The target is lactose-binding lectin l-2-like isoform X1 from Ruditapes philippinarum.

Target sequence: MSPTRFTIIFMLFWNIGAAVSLYKAEDLLKTAVNILNHLIANKHCSSSHHVCPDSWIRFHESCYLFPNKTYMFDDAEHVCIQYGSRLVHIESDFENTFLKNHMKSLKNANYWTGLTASSDRKSWIWHNTNTEAMFLDWSGHSPNNYHGDQECVFMEDAYDFQWNDFSCATKFKPVCEKNWTRLGL

Starting minibinder sequence: GERRRRRARREQRPFAREVERWLAREEARGGDPELVSSVRMLLQMALAVPADSRYFRRLEAITRAAMRLA

All structures and binding effects described here are computed predictions, not measurements.

Ser38Leu/Met45Leu/Ala48Leu gives a much poorer predicted binder than the starting design. All three positions lie in the binder's second helix. Originally, Ser38 rests against target Leu39, Met45 lies across target Leu28, Thr31, Ala32 and Ile35, and Ala48 only grazes target Leu28. Branched leucines might crowd this surface, but the mutant has no reliable modelled pose, and no single replacement can be blamed.

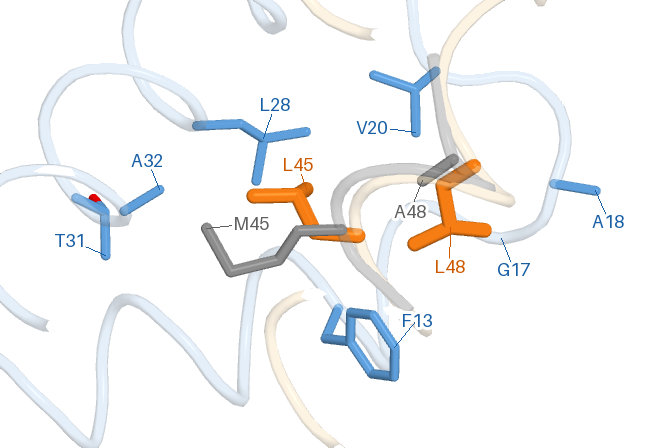
Met45Leu and Ala48Leu near target Leu28, Thr31 and Ala32, with the mutant overlaid on the earlier pose; old side chains are gray, new ones orange and target residues blue. Here and below, any dashes link polar atoms that lie close in one sampled model; a bond that most other predictions lack is treated as absent in the text.

With Pro33Thr/Met45Gln/Tyr55Asn, predicted affinity decreases. Binder Pro33 hardly reaches target Arg58, but Met45 covers a largely nonpolar patch, and Tyr55, in the third helix, leans on target Ala25, Glu26 and Leu29. Polar amides may serve these surfaces less well, although the mutant's placement is too uncertain to tell. The starting design remains the current lead.

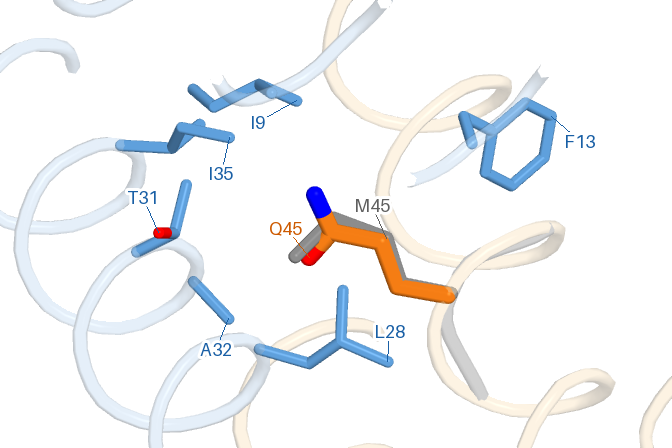
Met45Gln near target Leu28, Thr31, Ala32 and Ile35, with the mutant overlaid on the earlier pose.

Glu34Tyr ranks about level with the current lead and is not kept. In the binder's second helix, the glutamate hydrogen-bonds to target His38 and Asn42. The tyrosine instead lies against target Leu39, Asn42 and Phe59, and the binder shifts position. The new packing may roughly repay the lost hydrogen bonds.

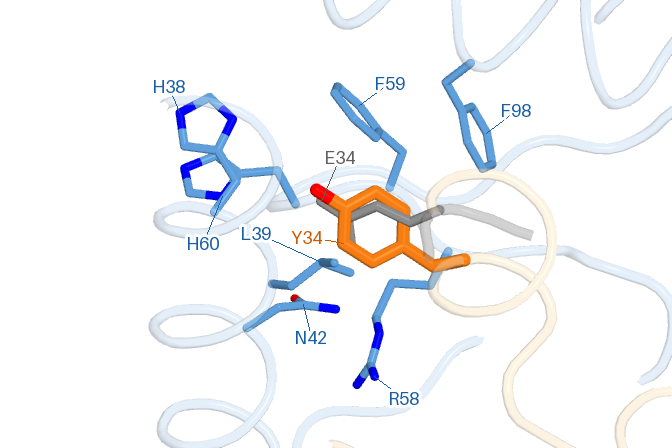
Glu34Tyr with target His38, Leu39, Asn42 and Phe59.

Ala66Met is disfavored by the calculation. This third-helix alanine makes only glancing contact with target Leu36 and Leu39, and the methionine mutant cannot be placed with confidence. Light contact need not mean spare room: a longer side chain may hold the helices apart.

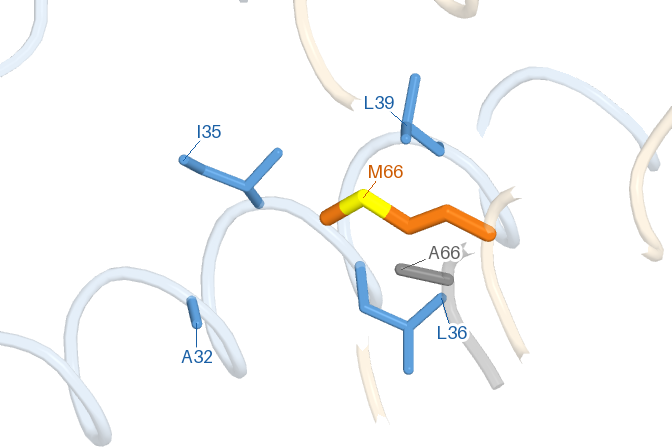
Ala66Met beside target Ala32, Ile35, Leu36 and Leu39.

Leu35Phe leaves predicted affinity essentially unchanged. From the binder's second helix, leucine and phenylalanine both touch target Leu39. The larger ring finds no further partner, which may be why it brings no gain, and the leucine stays.

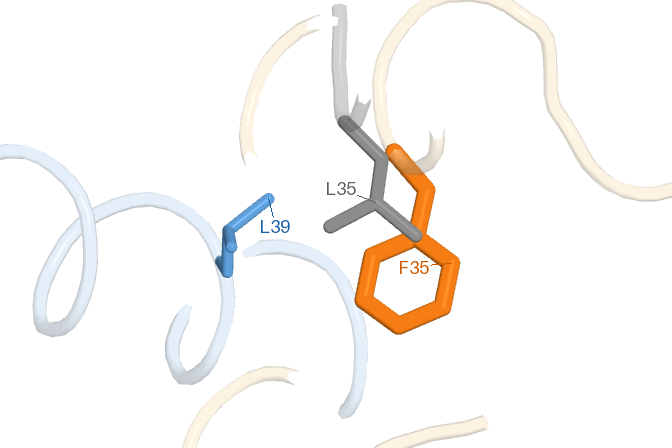
Leu35Phe next to target Leu39.

Ser37Phe/Met41Tyr/Tyr55Leu ranks higher and becomes the current lead. Binder Ser37 has no lasting contact, whereas Phe37 settles among target Phe59, Phe94, Thr97 and Phe98. One helical turn along, Met41 merely brushes target Ile35, whereas Tyr41 packs against Ile35, Asp93, Phe94 and Thr97 and hydrogen-bonds to Asp93. Binder Leu55 keeps only target Ala25 of the tyrosine's partners. Elsewhere, binder Glu34, Met45 and Val49 lose contact with target Asn42, Ala32 and Ala25, respectively. Reaching an aromatic patch plausibly outweighs these losses, though this mutant alone cannot divide the credit.

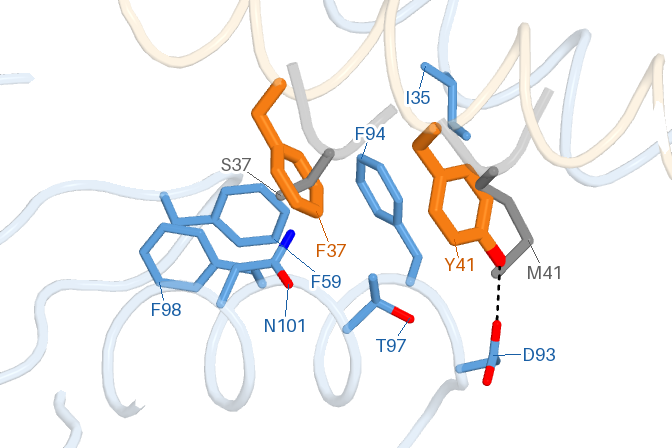
Ser37Phe and Met41Tyr with target Ile35, Phe59, Asp93, Phe94, Thr97 and Phe98.

Phe37Ile/Tyr41Met/Leu55Met is expected to reduce affinity sharply. Binder Ile37 only skims target Phe98 and Asn101, and Met41 retains target Phe94 but loses the hydrogen bond to Asp93. Binder Met55 adds target Leu29, and binder Glu34 gains hydrogen bonds to target Asn42 and His60, without making up the difference. Hydrophobicity alone seems insufficient where the two rings sat, although all three replacements may contribute.

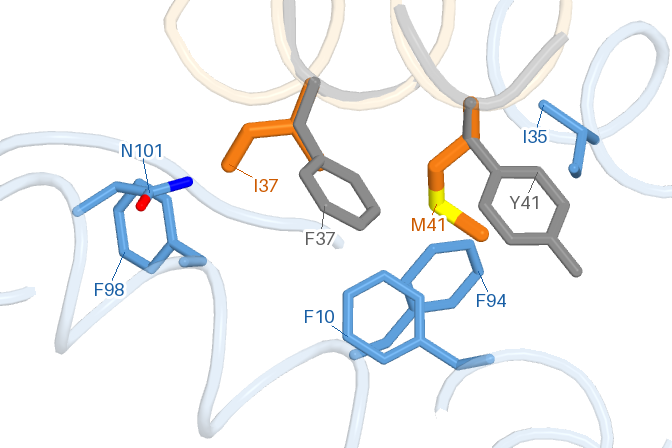
Phe37Ile and Tyr41Met near target Ile35, Phe94, Phe98 and Asn101, with the earlier binder overlaid on the new pose.

Phe37Ala, on its own, yields a poorer predicted binder. The methyl group still touches target Phe98 but no longer reaches Phe59, Phe94 or Thr97. Binder Glu34 and Met45 pick up contacts with target His60 and Ala32, yet these do not compensate. This single replacement shows that Phe37 contributes in the model, probably by filling the space between the target's rings.

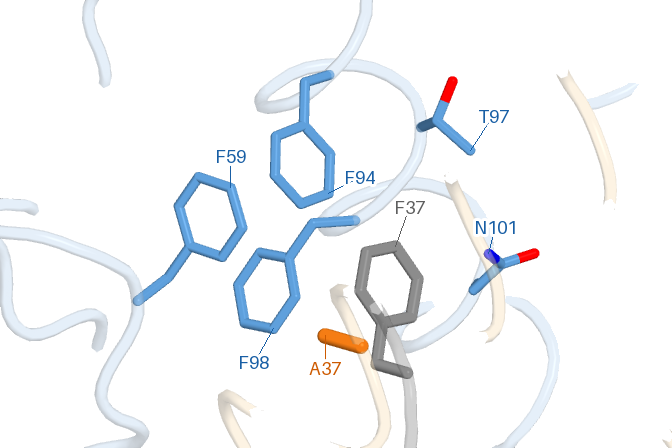
Phe37Ala among target Phe59, Phe94, Thr97 and Phe98.

Glu34Tyr, now made in the current lead, is neither favored nor disfavored by the calculation. Here the glutamate hydrogen-bonds to target His38 and the backbone of His60, and touches Phe59. The tyrosine hydrogen-bonds to both histidines and extends its packing to target Leu39 and Phe94, while binder Leu55 gains target Leu28. The richer contacts do not explain the flat result, and the glutamate is retained.

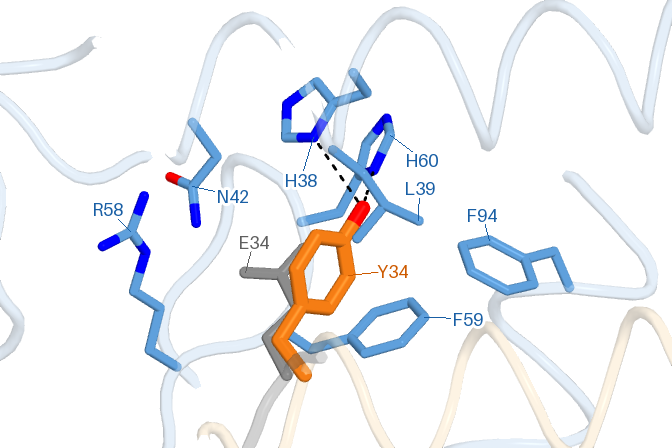
Glu34Tyr with target His38, Leu39, Phe59, His60 and Phe94.

For Tyr41Met alone, predicted affinity decreases steeply. The methionine holds no steady contact, so the tyrosine's packing against target Ile35, Phe94 and Thr97 disappears along with its hydrogen bond to Asp93. A new salt bridge from binder Asp32 to target Arg58 does not rescue the mutant. Tyrosine probably suits this mixed surface because it presents a rigid nonpolar face and a polar tip together.

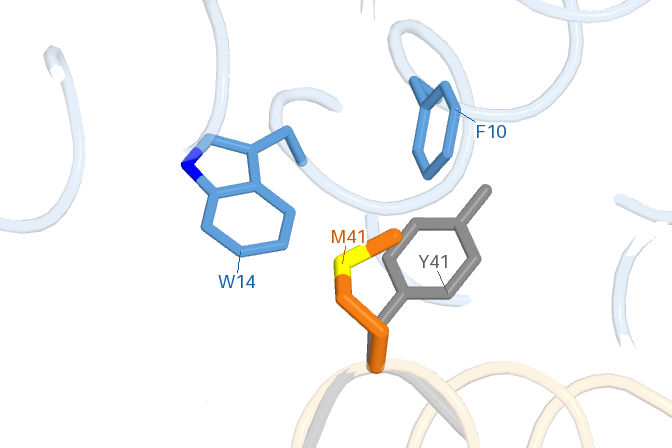
Tyr41Met with target Phe10 and Trp14, the earlier binder overlaid on the new pose.

Leu55Met/Arg58Trp/Ala66Trp ranks far lower than the current lead. These replacements run along the binder's third helix, where Leu55 meets target Ala25, Arg58 meets target Leu29, and Ala66 sits at the edge of target Leu36 and Leu39. No dependable pose emerges. Crowding by tryptophan would agree with the Ala66Met result, but the three effects cannot be separated.

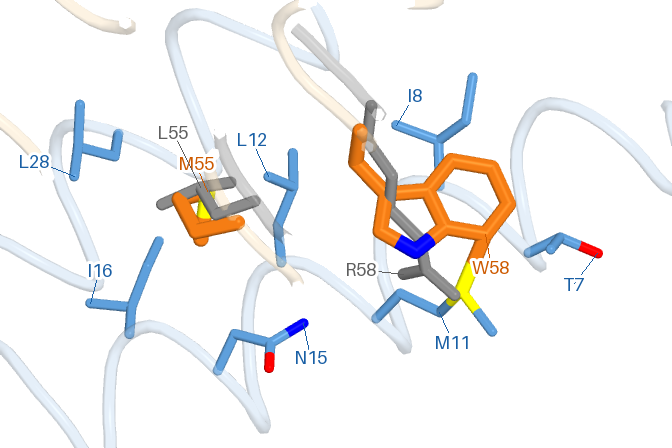
Leu55Met and Arg58Trp with target residues including Met11, Leu12, Asn15 and Leu28.

Phe37Ser, which restores the original residue, is expected to reduce affinity. Like alanine, serine keeps only target Phe98 from the patch that phenylalanine covers. Binder Glu34 regains its hydrogen bond to target Asn42, and binder Met45 its contact with target Ala32, but the mutant still falls short. Since small polar and small nonpolar residues both lose ground, the missing ring is the likely cause.

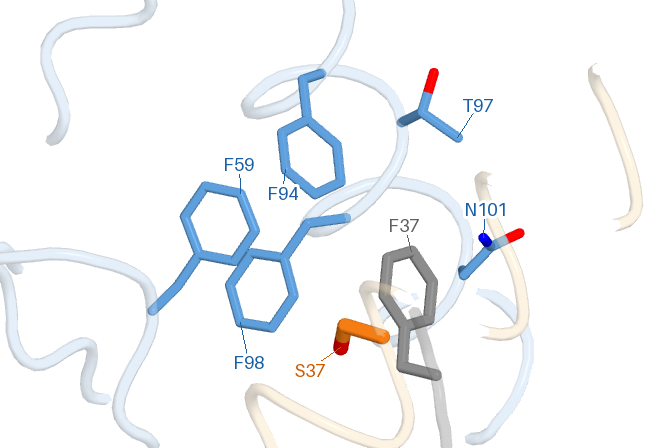
Phe37Ser among target Phe59, Phe94, Thr97 and Phe98.

Met45Lys is a better predicted binder and takes over as the current lead. The methionine lies against target Leu28 and Thr31. Lysine keeps the Leu28 contact and adds a salt bridge to target Asp93, while binder Leu59 also comes to rest on target Leu28. Lysine seems well matched here because its hydrocarbon stem can stand in for methionine while its charged end reaches the acid.

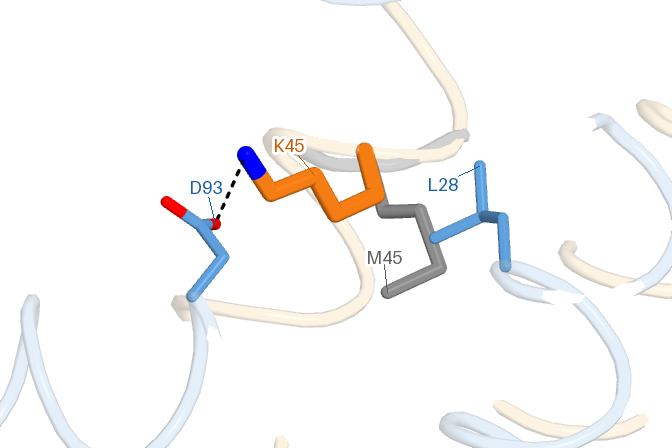
Met45Lys with target Leu28 and Asp93, the earlier binder overlaid on the new pose.

Ser38Asp is favored by the calculation and is carried forward into the current lead. The serine touches only target Leu39. Aspartate also packs against target Ile35, His60 and Phe94 and hydrogen-bonds to His60, and binder Glu34 gains contact with that histidine too. Placing a carboxylate among nonpolar residues is usually costly, but here it has a polar partner, which may account for the gain.

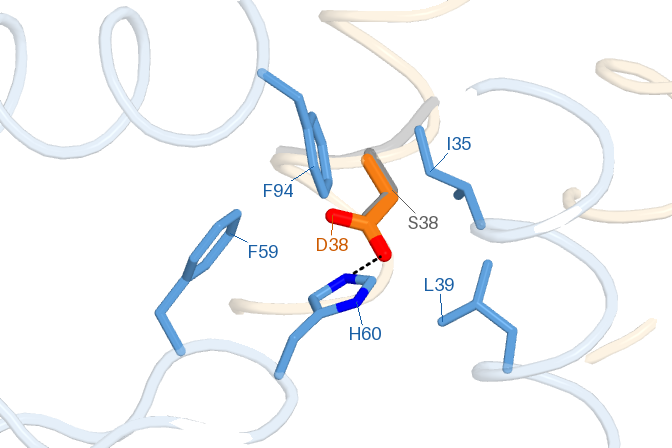
Ser38Asp with target Ile35, Leu39, His60 and Phe94.

Lys45Glu ranks lower than the current lead. The salt bridge to target Asp93 and the packing against target Leu28 both vanish, and a negative charge now sits close to that aspartate. Repulsion is a likely part of the penalty, consistent with lysine outranking neutral methionine at this position.

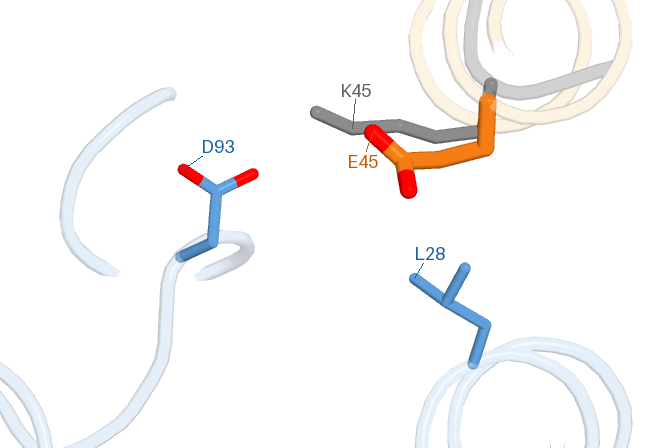
Lys45Glu near target Leu28 and Asp93.

Phe37Ser/Tyr41Phe/Lys45Met is strongly disfavored by the calculation. In the current lead, binder Phe37 fills the aromatic patch, Tyr41 hydrogen-bonds to target Asp93 and the backbone of Phe94, and Lys45 pairs with Asp93. The mutant removes the ring at 37, the hydroxyl at 41 and the charge at 45, and its pose cannot be trusted. The outcome fits the single replacements at 37 and 45, but does not reveal what the hydroxyl alone is worth.

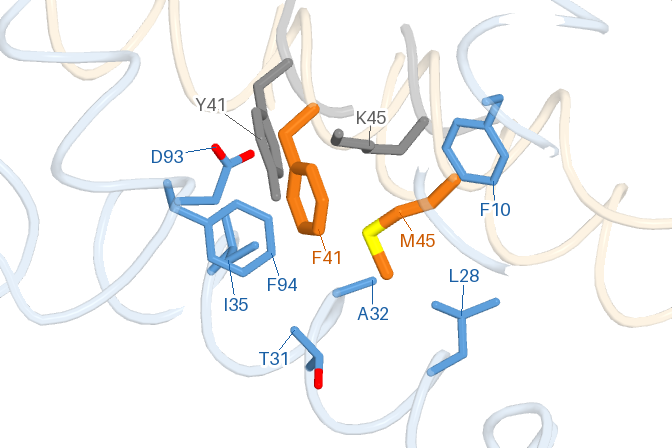
Tyr41Phe and Lys45Met with target Leu28, Ile35, Asp93 and Phe94.

The best design overall carries Ser37Phe/Ser38Asp/Met41Tyr/Met45Lys/Tyr55Leu. It is a far better predicted binder than the starting design, and its interface is modelled with confidence.

Final sequence: GERRRRRARREQRPFAREVERWLAREEARGGDPELVFDVRYLLQKALAVPADSRLFRRLEAITRAAMRLA

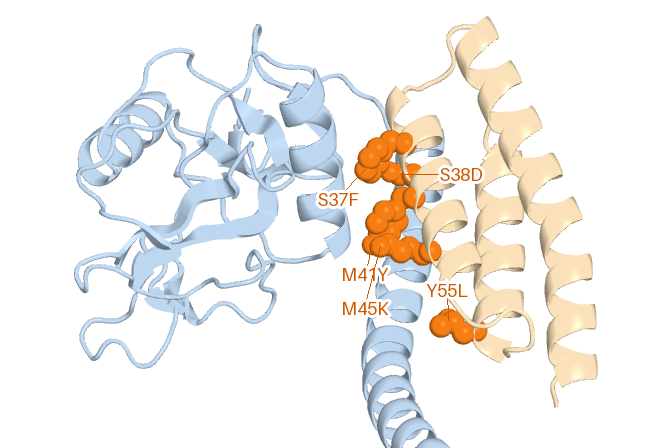
The final complex, with the target in pale blue, the binder in pale orange and side chains that differ from the start as orange spheres.

Against this target, the predictions favor a second helix that combines aromatic packing with well-placed polar groups. Binder position 37 calls for a large ring, with phenylalanine nestled among target Phe59, Phe94 and Phe98. Position 41 does best with tyrosine, which lies against target Ile35 and Phe94 and hydrogen-bonds to Asp93. Position 45 prefers a long, positive side chain that passes target Leu28 to reach the same aspartate, and position 38 benefits from an aspartate that hydrogen-bonds to target His60.

Around these, binder Leu35, Leu42, Leu55, Arg58, Leu59, Ile62, Ala65 and Leu69 cover the nonpolar face of the target helix running from Ala25 to Lys43. Most were never varied alone, so their role is inferred from the modelled contacts. Larger rings at binder positions 34 and 35 are tolerated but bring no predicted gain. The calculations advise against small residues at 37, methionine at 41, a negative charge at 45 and extra bulk at 66.